Mutations in a small binder for a DUF4160 domain-containing protein

The target is a DUF4160 domain-containing protein from Cyanobacteriota, and the binder is a minibinder of 84 residues.

Target sequence: MSKVLEDRKNNLFIYIYSDDHLPPHVHVFVGRKKSRSDKDIKISIGNDAIAPEILAAHPKIKNTDIRKAWELVADHQDELLIKWEEIHGSEKMEKGDH

Starting binder, the first template: MSDEEILRVVDSVFEREGGKVEELGLTFETFRNLLRSATRWRLRRRGVDVDDERVERLVDSRIDSLVRVLERELRRRRRRRSSQ

The predicted pose of the binder on its target:
Amino acid sequence: MSKVLEDRKNNLFIYIYSDDHLPPHVHVFVGRKKSRSDKDIKISIGNDAIAPEILAAHPKIKNTDIRKAWELVADHQDELLIKWEEIHGSEKMEKGDH
Amino acid sequence: MSDEEILRVVDSVFEREGGKVEELGLTFETFRNLLRSATRWRLRRRGVDVDDERVERLVDSRIDSLVRVLERELRRRRRRRSSQ
């Protein structure tokens, strides 16, 4: 699990897990996470033709944080795709099921 | 981009995201803001100046209209559906 982006102004932290499967997606946490918390927002990264999509969000996460997380991913889409490929390699993007 | 094309983008985003209100438990305020951000993202990638006053007005007005209809529909559906 690798932290790939921080937005300290909004207290958001984006992670890519090395064992995650397609589609390319990130986990966004509110605040720094060092525990076994599973309170995250899962967002598909998309590509230059496809906007990010919220896949799941823990029910206790504030709605405004969900929106800000989406915006953060959308604003950094290209960087996040590059980091996904660095962690997973290009072969995993061929299996964009689900 | 014409007014009609801008409105079609709003409608397309709304079609894609409309289920997220129930699925994620979003407030309608958050849903409106998400639709706005997603619409602006798409328009920007098509070369539209999303900070233009006309574009902002078209997008915001259409989103308000669509969300009001959805809100009424979801209230009607909740009266008809019970938990299973």

None of the binders described here was made or tested in the laboratory; their structures and their effects on binding are all computed predictions.

L26I+A38G: predicted to be a worse binder. Leu26 sat in a loop of the binder, only grazing the target's Asn63 and Ile66, while Ala38, in helix 2, lay against the target's Trp70. In the candidate, Ile26 rested on Asn63 but no longer reached Ile66, and Gly38 made little contact with Trp70. Glycine has no side chain to offer an aromatic ring, which may have contributed, but the two mutations came together and the loss can't be assigned to either. The template was kept.

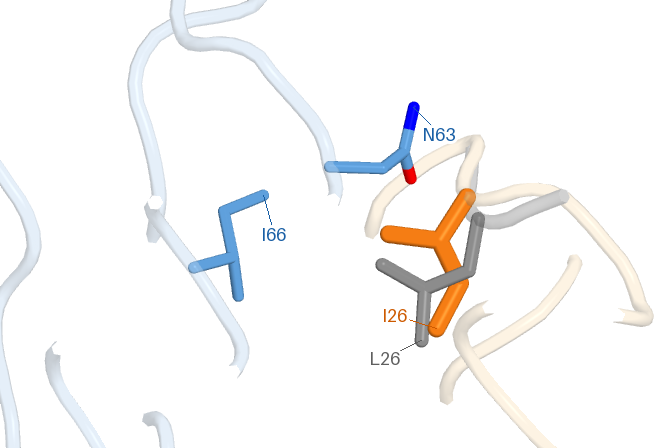
Close-up of L26I near the target's Asn63 and Ile66, with the old side chain in gray, the new one in orange and the target's residues in blue. Dashes in these pictures mark polar contacts in a single prediction; the discussion ignores those that don't recur across predictions.

The R45V variant of this binder was predicted to bind the target far less tightly than the template. Arg45 sat in helix 2, where its side chain made a hydrogen bond to the backbone of the target's Asp48 and lay against that residue. Val45 kept only a trace of this contact. Valine is shorter and has no polar group, so it probably could not replace the hydrogen bond. Arg45 stayed in the template.

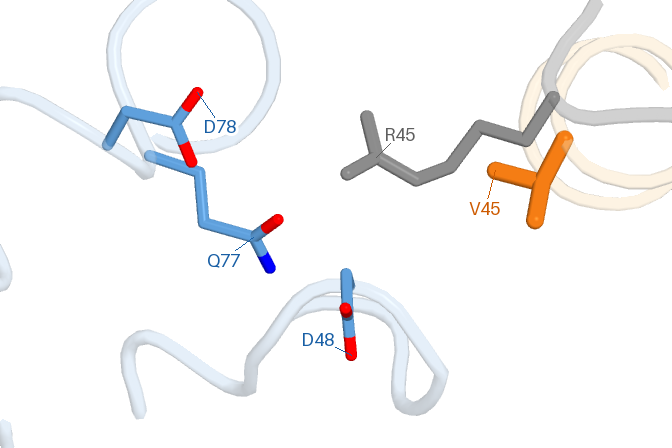
Close-up of R45V, with the target's Asp48, Gln77 and Asp78 drawn.

For S37R, the annotation would read: probably a much worse binder, by prediction. Ser37, in helix 2, lay against the target's Trp70 and Glu71 and formed a hydrogen bond with Glu71. The model could not place Arg37 reliably, so its contacts are unknown. Arginine's charge is opposite to that of Glu71, which might have seemed favorable; a plausible inference is that its bulk did not suit a place filled by a small serine. The template did not change.

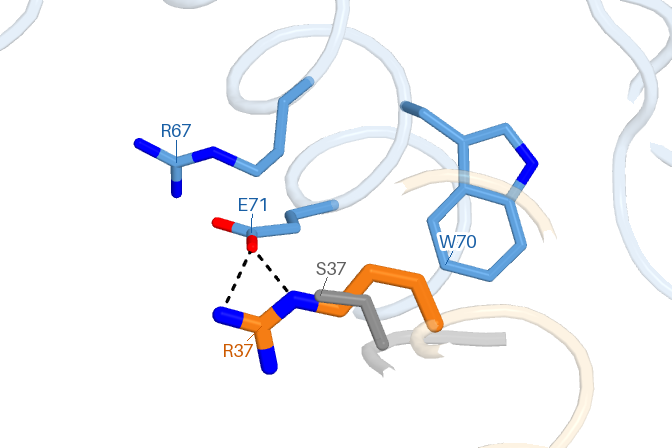
Close-up of S37R, with the target's Arg67, Trp70 and Glu71 drawn.

Next, T30I was examined. Predicted binding to the target was diminished by it. Thr30, in helix 2, both touched the target's Asn63 and made a hydrogen bond to it. Ile30 still touched Asn63 and added contact with the target's Thr64, but the hydrogen bond was gone. Isoleucine's side chain is purely nonpolar, so the extra contact probably did not make up for the lost polar one. Thr30 was retained.

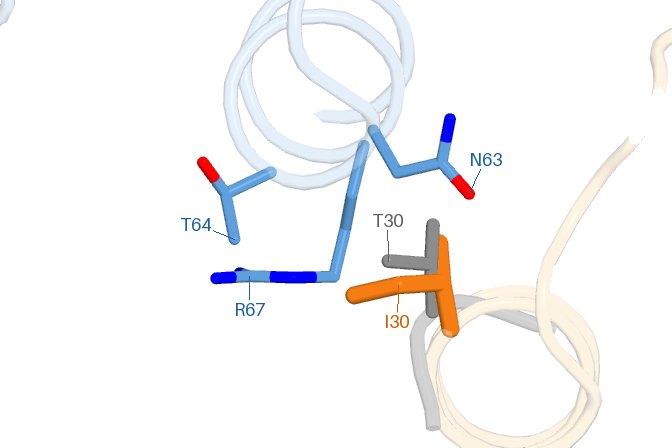
Close-up of T30I, with the target's Asn63, Thr64 and Arg67 drawn.

T27N+S37R: predicted to be a much worse binder. Thr27, in the loop before helix 2, made a hydrogen bond through its own backbone to the target's Asn63, and Ser37 had the contacts with Trp70 and Glu71 already described. Neither new side chain was placed with confidence. S37R alone had already been predicted to be far worse, so it could account for this result, and the candidate says little about T27N. Neither mutation was carried forward.

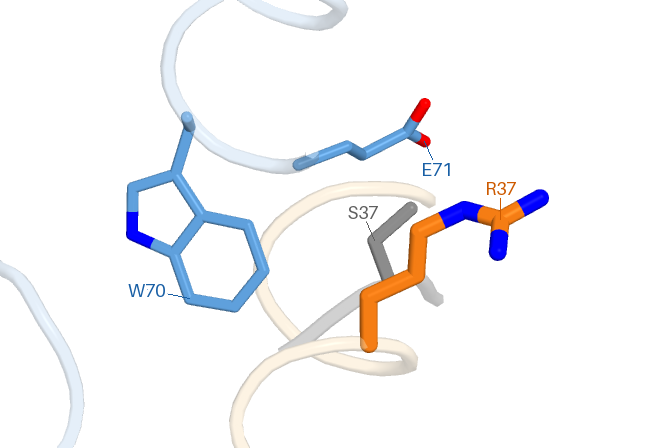
Close-up of S37R from the candidate that also carried T27N, with the target's Trp70 and Glu71 drawn.

The L26K variant was predicted to bind the target far less tightly than the template. Leu26, in the loop, had only slight contact with the target's Asn63 and Ile66. The position of Lys26 was too uncertain to describe its new contacts. One likely reason for the loss is that a charged lysine is a poor match for nonpolar Ile66. That slight contact was a poor guide to how much the position could matter. Leu26 remained.

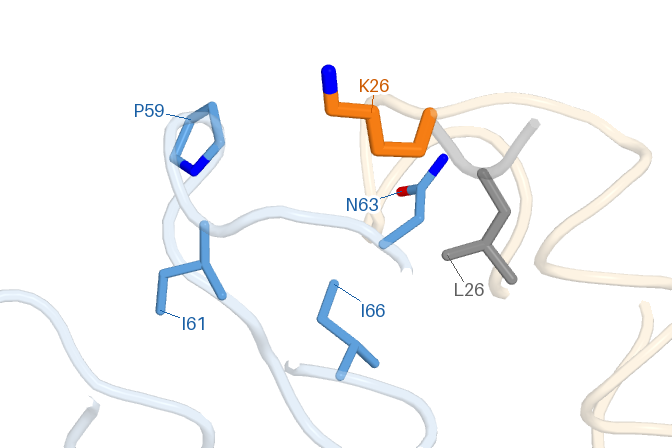
Close-up of L26K, with the target's Pro59, Ile61, Asn63 and Ile66 drawn.

R16K+R45L, annotated from the prediction: probably a much worse binder. Arg16, in helix 1, made a hydrogen bond to the backbone of the target's Ala51 and a salt bridge with the target's Glu53. Lys16 kept its positive charge but held no lasting contact. At the other position, Leu45 only brushed the target's Asp48, where Arg45 had made a hydrogen bond. Leucine, like valine, cannot form that bond, which may explain part of the loss; the share due to R16K is unknown. The template kept both arginines.

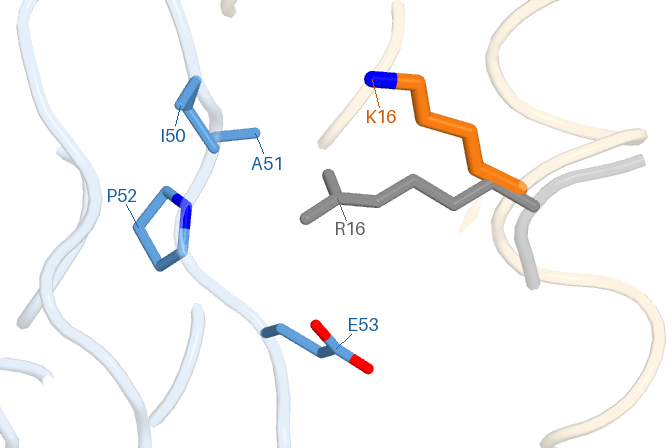
Close-up of R16K, with the target's Ile50, Ala51, Pro52 and Glu53 drawn.

L24V+L34R came next. Predicted binding to the target was greatly diminished by the pair. Leu24, in helix 1, lay against the target's Ile54 and Ala56; Leu34, in helix 2, lay against Ile54 and Trp70. The model was unsure where either replacement went. Placing a charged arginine beside these largely nonpolar residues is a likely source of trouble, but the smaller Val24 may also have cost something. Both leucines were kept.

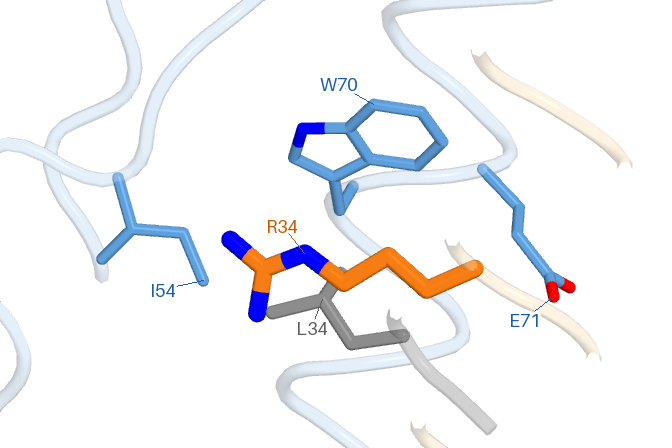
Close-up of L34R, with the target's Ile54, Trp70 and Glu71 drawn.

S37W+R45K: predicted to be a much worse binder. Ser37 had its contacts with the target's Trp70 and Glu71, and Arg45 its hydrogen bond to the backbone of Asp48. Neither Trp37 nor Lys45 had a dependable modeled position. Tryptophan is large, as arginine is, so limited room at position 37 is again a reasonable inference. Whether lysine could stand in for Arg45 remains open, because it was not tried alone. The template was unchanged.

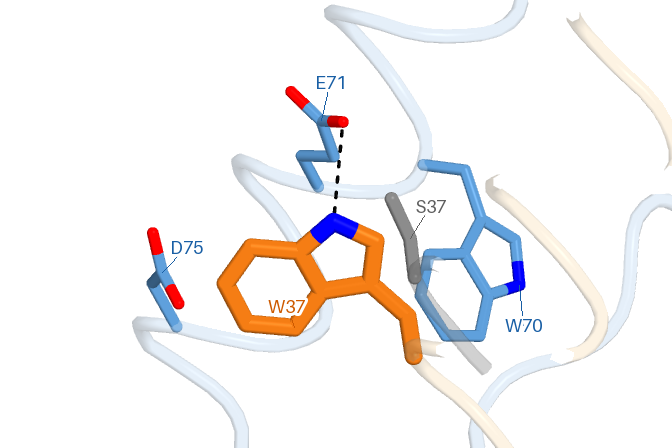
Close-up of S37W, with the target's Trp70, Glu71 and Asp75 drawn.

The E15R variant was predicted to bind the target about as tightly as the template. Glu15 sat in helix 1 and had no lasting contact with the target, and neither did Arg15. Even a reversal of charge appeared to matter little here, probably because the side chain was away from the interface. With no predicted gain, Glu15 stayed.

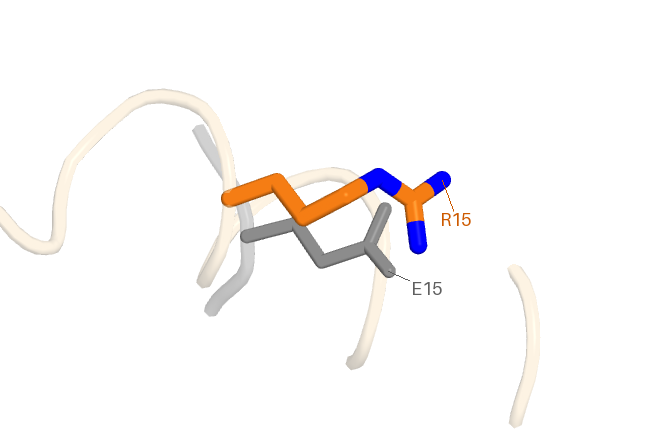
Close-up of E15R, with no target residue near enough to be drawn.

For R16S+S37R, the annotation would read: probably a much worse binder, by prediction. Arg16 had bonded to the backbone of the target's Ala51 and paired with Glu53, while Ser37 had touched Trp70 and Glu71. The new side chains could not be located with confidence. Serine is uncharged and cannot form a salt bridge with Glu53, but S37R was already predicted to be far worse by itself, so the cost of R16S can't be read from this pair. The template was kept.

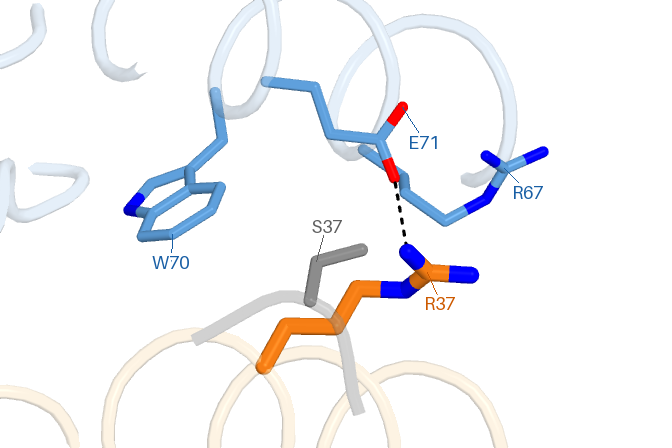
Close-up of S37R from the candidate that also carried R16S, with the target's Arg67, Trp70 and Glu71 drawn.

T27N was then examined alone. Predicted binding to the target was enhanced by it. Thr27 had offered the target's Asn63 a hydrogen bond from its backbone. Asn27 kept that bond, and its side chain added another hydrogen bond to Asn63 as well as direct contact. Asparagine's polar amide is well suited to a polar partner such as Asn63, which probably explains the gain. T27N was carried forward, and the binder containing it became the new template.

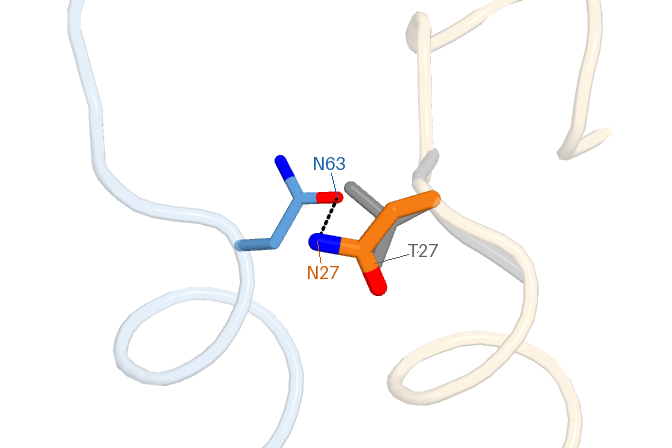
Close-up of T27N, with the target's Asn63 drawn.

V13A+N33A: predicted to be a better binder. Val13, in helix 1, made no lasting contact with the target, nor did Ala13. Asn33, in helix 2, had lain against the target's Arg67, while Ala33 only grazed Arg67 and Glu71. The interface contacts therefore do not explain the improvement, and it cannot be credited to either mutation alone. Both were carried forward with T27N as the new template.

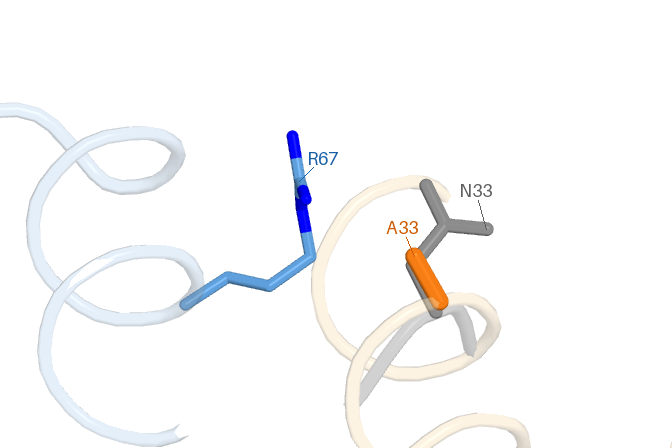
Close-up of N33A, with the target's Arg67 drawn.

S37R was tried again, now on this template, and the variant was predicted to bind the target far less tightly. This time the model did place Arg37: it lay against the target's Trp70 and Glu71 and formed a salt bridge with Asp75. Ser37's hydrogen bond to Glu71 was lost. An added salt bridge was evidently not enough in the prediction, and arginine's greater size remains a possible reason. Ser37 was kept.

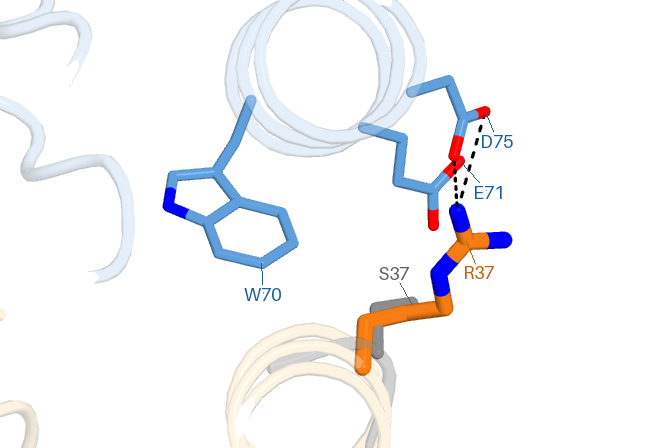
Close-up of S37R on the updated template, with the target's Trp70, Glu71 and Asp75 drawn.

E5Q+A38G, annotated from the prediction: probably a neutral change. Glu5, in helix 1, had no lasting target contact before or after becoming glutamine. In helix 2, Ala38 had rested on the target's Trp70, and Gly38 scarcely met it. Elsewhere, the binder's Leu34 gained contact with the target's Arg67, which may have offset that loss. Neither mutation was adopted.

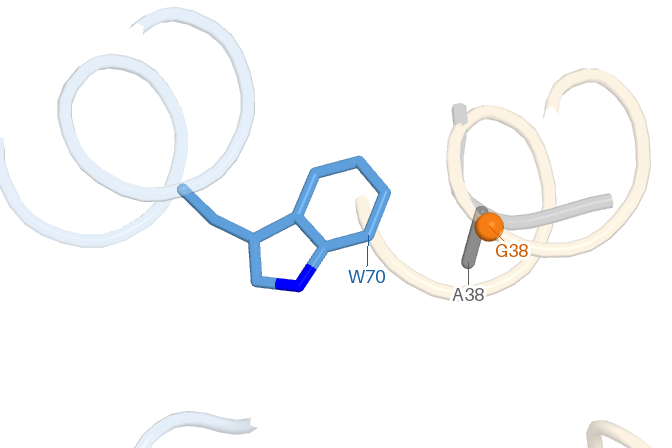
Close-up of A38G, with the target's Trp70 drawn.

S82G was examined next. Predicted binding to the target was essentially unaffected by it. Ser82 lay in helix 3, near the end of the chain, and neither it nor Gly82 had a lasting contact with the target. That distance from the interface probably explains the small effect. Ser82 stayed in the template.

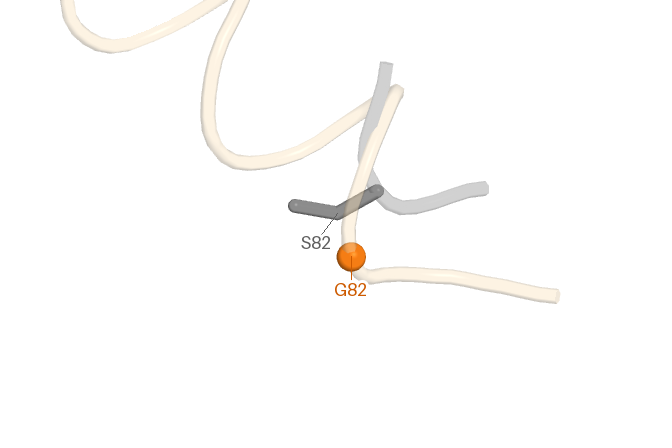
Close-up of S82G, with no target residue near enough to be drawn.

L26I+E53A: predicted to be a worse binder. In this template, Leu26 lay against both Asn63 and Ile66 of the target; Ile26 kept only Asn63. The binder's own Glu53, in helix 3, touched nothing on the target, and neither did Ala53. The lost contact with Ile66 is the likelier cause, since isoleucine is branched differently from leucine, but the pairing leaves some doubt. The template was retained.

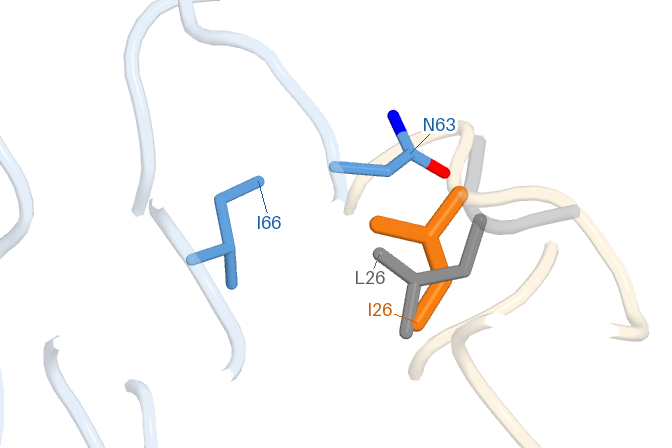
Close-up of L26I on the updated template, with the target's Asn63 and Ile66 drawn.

The S83N variant was predicted to bind the target about as tightly as the template. Ser83, in helix 3, was close to the end of the chain and made no lasting target contact; the same was true of Asn83. A polar residue replaced another away from the interface, so little change is unsurprising. Ser83 was kept.

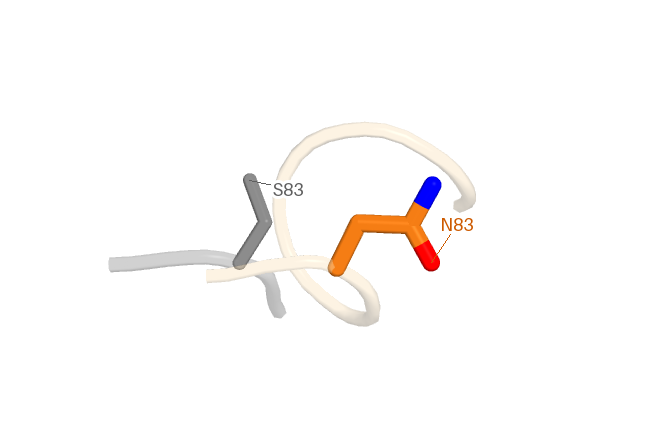
Close-up of S83N, with no target residue near enough to be drawn.

The best design overall was therefore the starting binder with T27N+V13A+N33A, predicted to bind far more tightly than the start.

Final binder: MSDEEILRVVDSAFEREGGKVEELGLNFETFRALLRSATRWRLRRRGVDVDDERVERLVDSRIDSLVRVLERELRRRRRRRSSQ

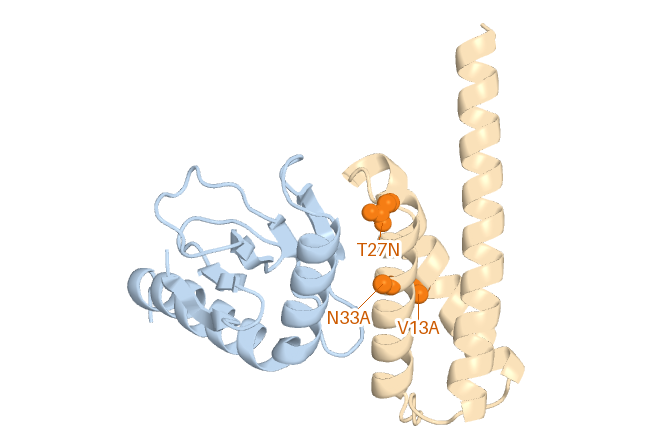
The whole final complex, with the target in pale blue, the binder in pale orange and the side chains that differ from the start shown as orange spheres.

For this target, the predictions favor a binder that meets Asn63 with a polar residue at position 27, where asparagine did better than threonine. Thr30 is also preferred to isoleucine. Position 26 favors leucine: lysine was far worse alone, and isoleucine was worse in both pairs that included it. Position 37 wants a small polar side chain such as serine; arginine was far worse even alone, and tryptophan was far worse in a pair. Arg45 should stay to reach the backbone of Asp48, since valine alone was far worse.

Leu24 and Leu34 suit the nonpolar surface around Ile54, Ala56 and Trp70, though their replacements were tested only together. Trp41, which lies across Ile50, Ala51, Pro52, Trp70 and Ala74, and Lys20, which pairs with the target's Glu53, were never varied; their contacts favor keeping them, without proof of their worth. Arg16 is less certain still, because its changes were always paired and its contacts are absent from the final predicted interface. Glycine at position 38 gave mixed results in pairs, so alanine is the cautious choice. Positions 15, 82 and 83 offered little to gain. The main things to avoid are bulk at position 37, charge at position 26 and the loss of Arg45's polar reach.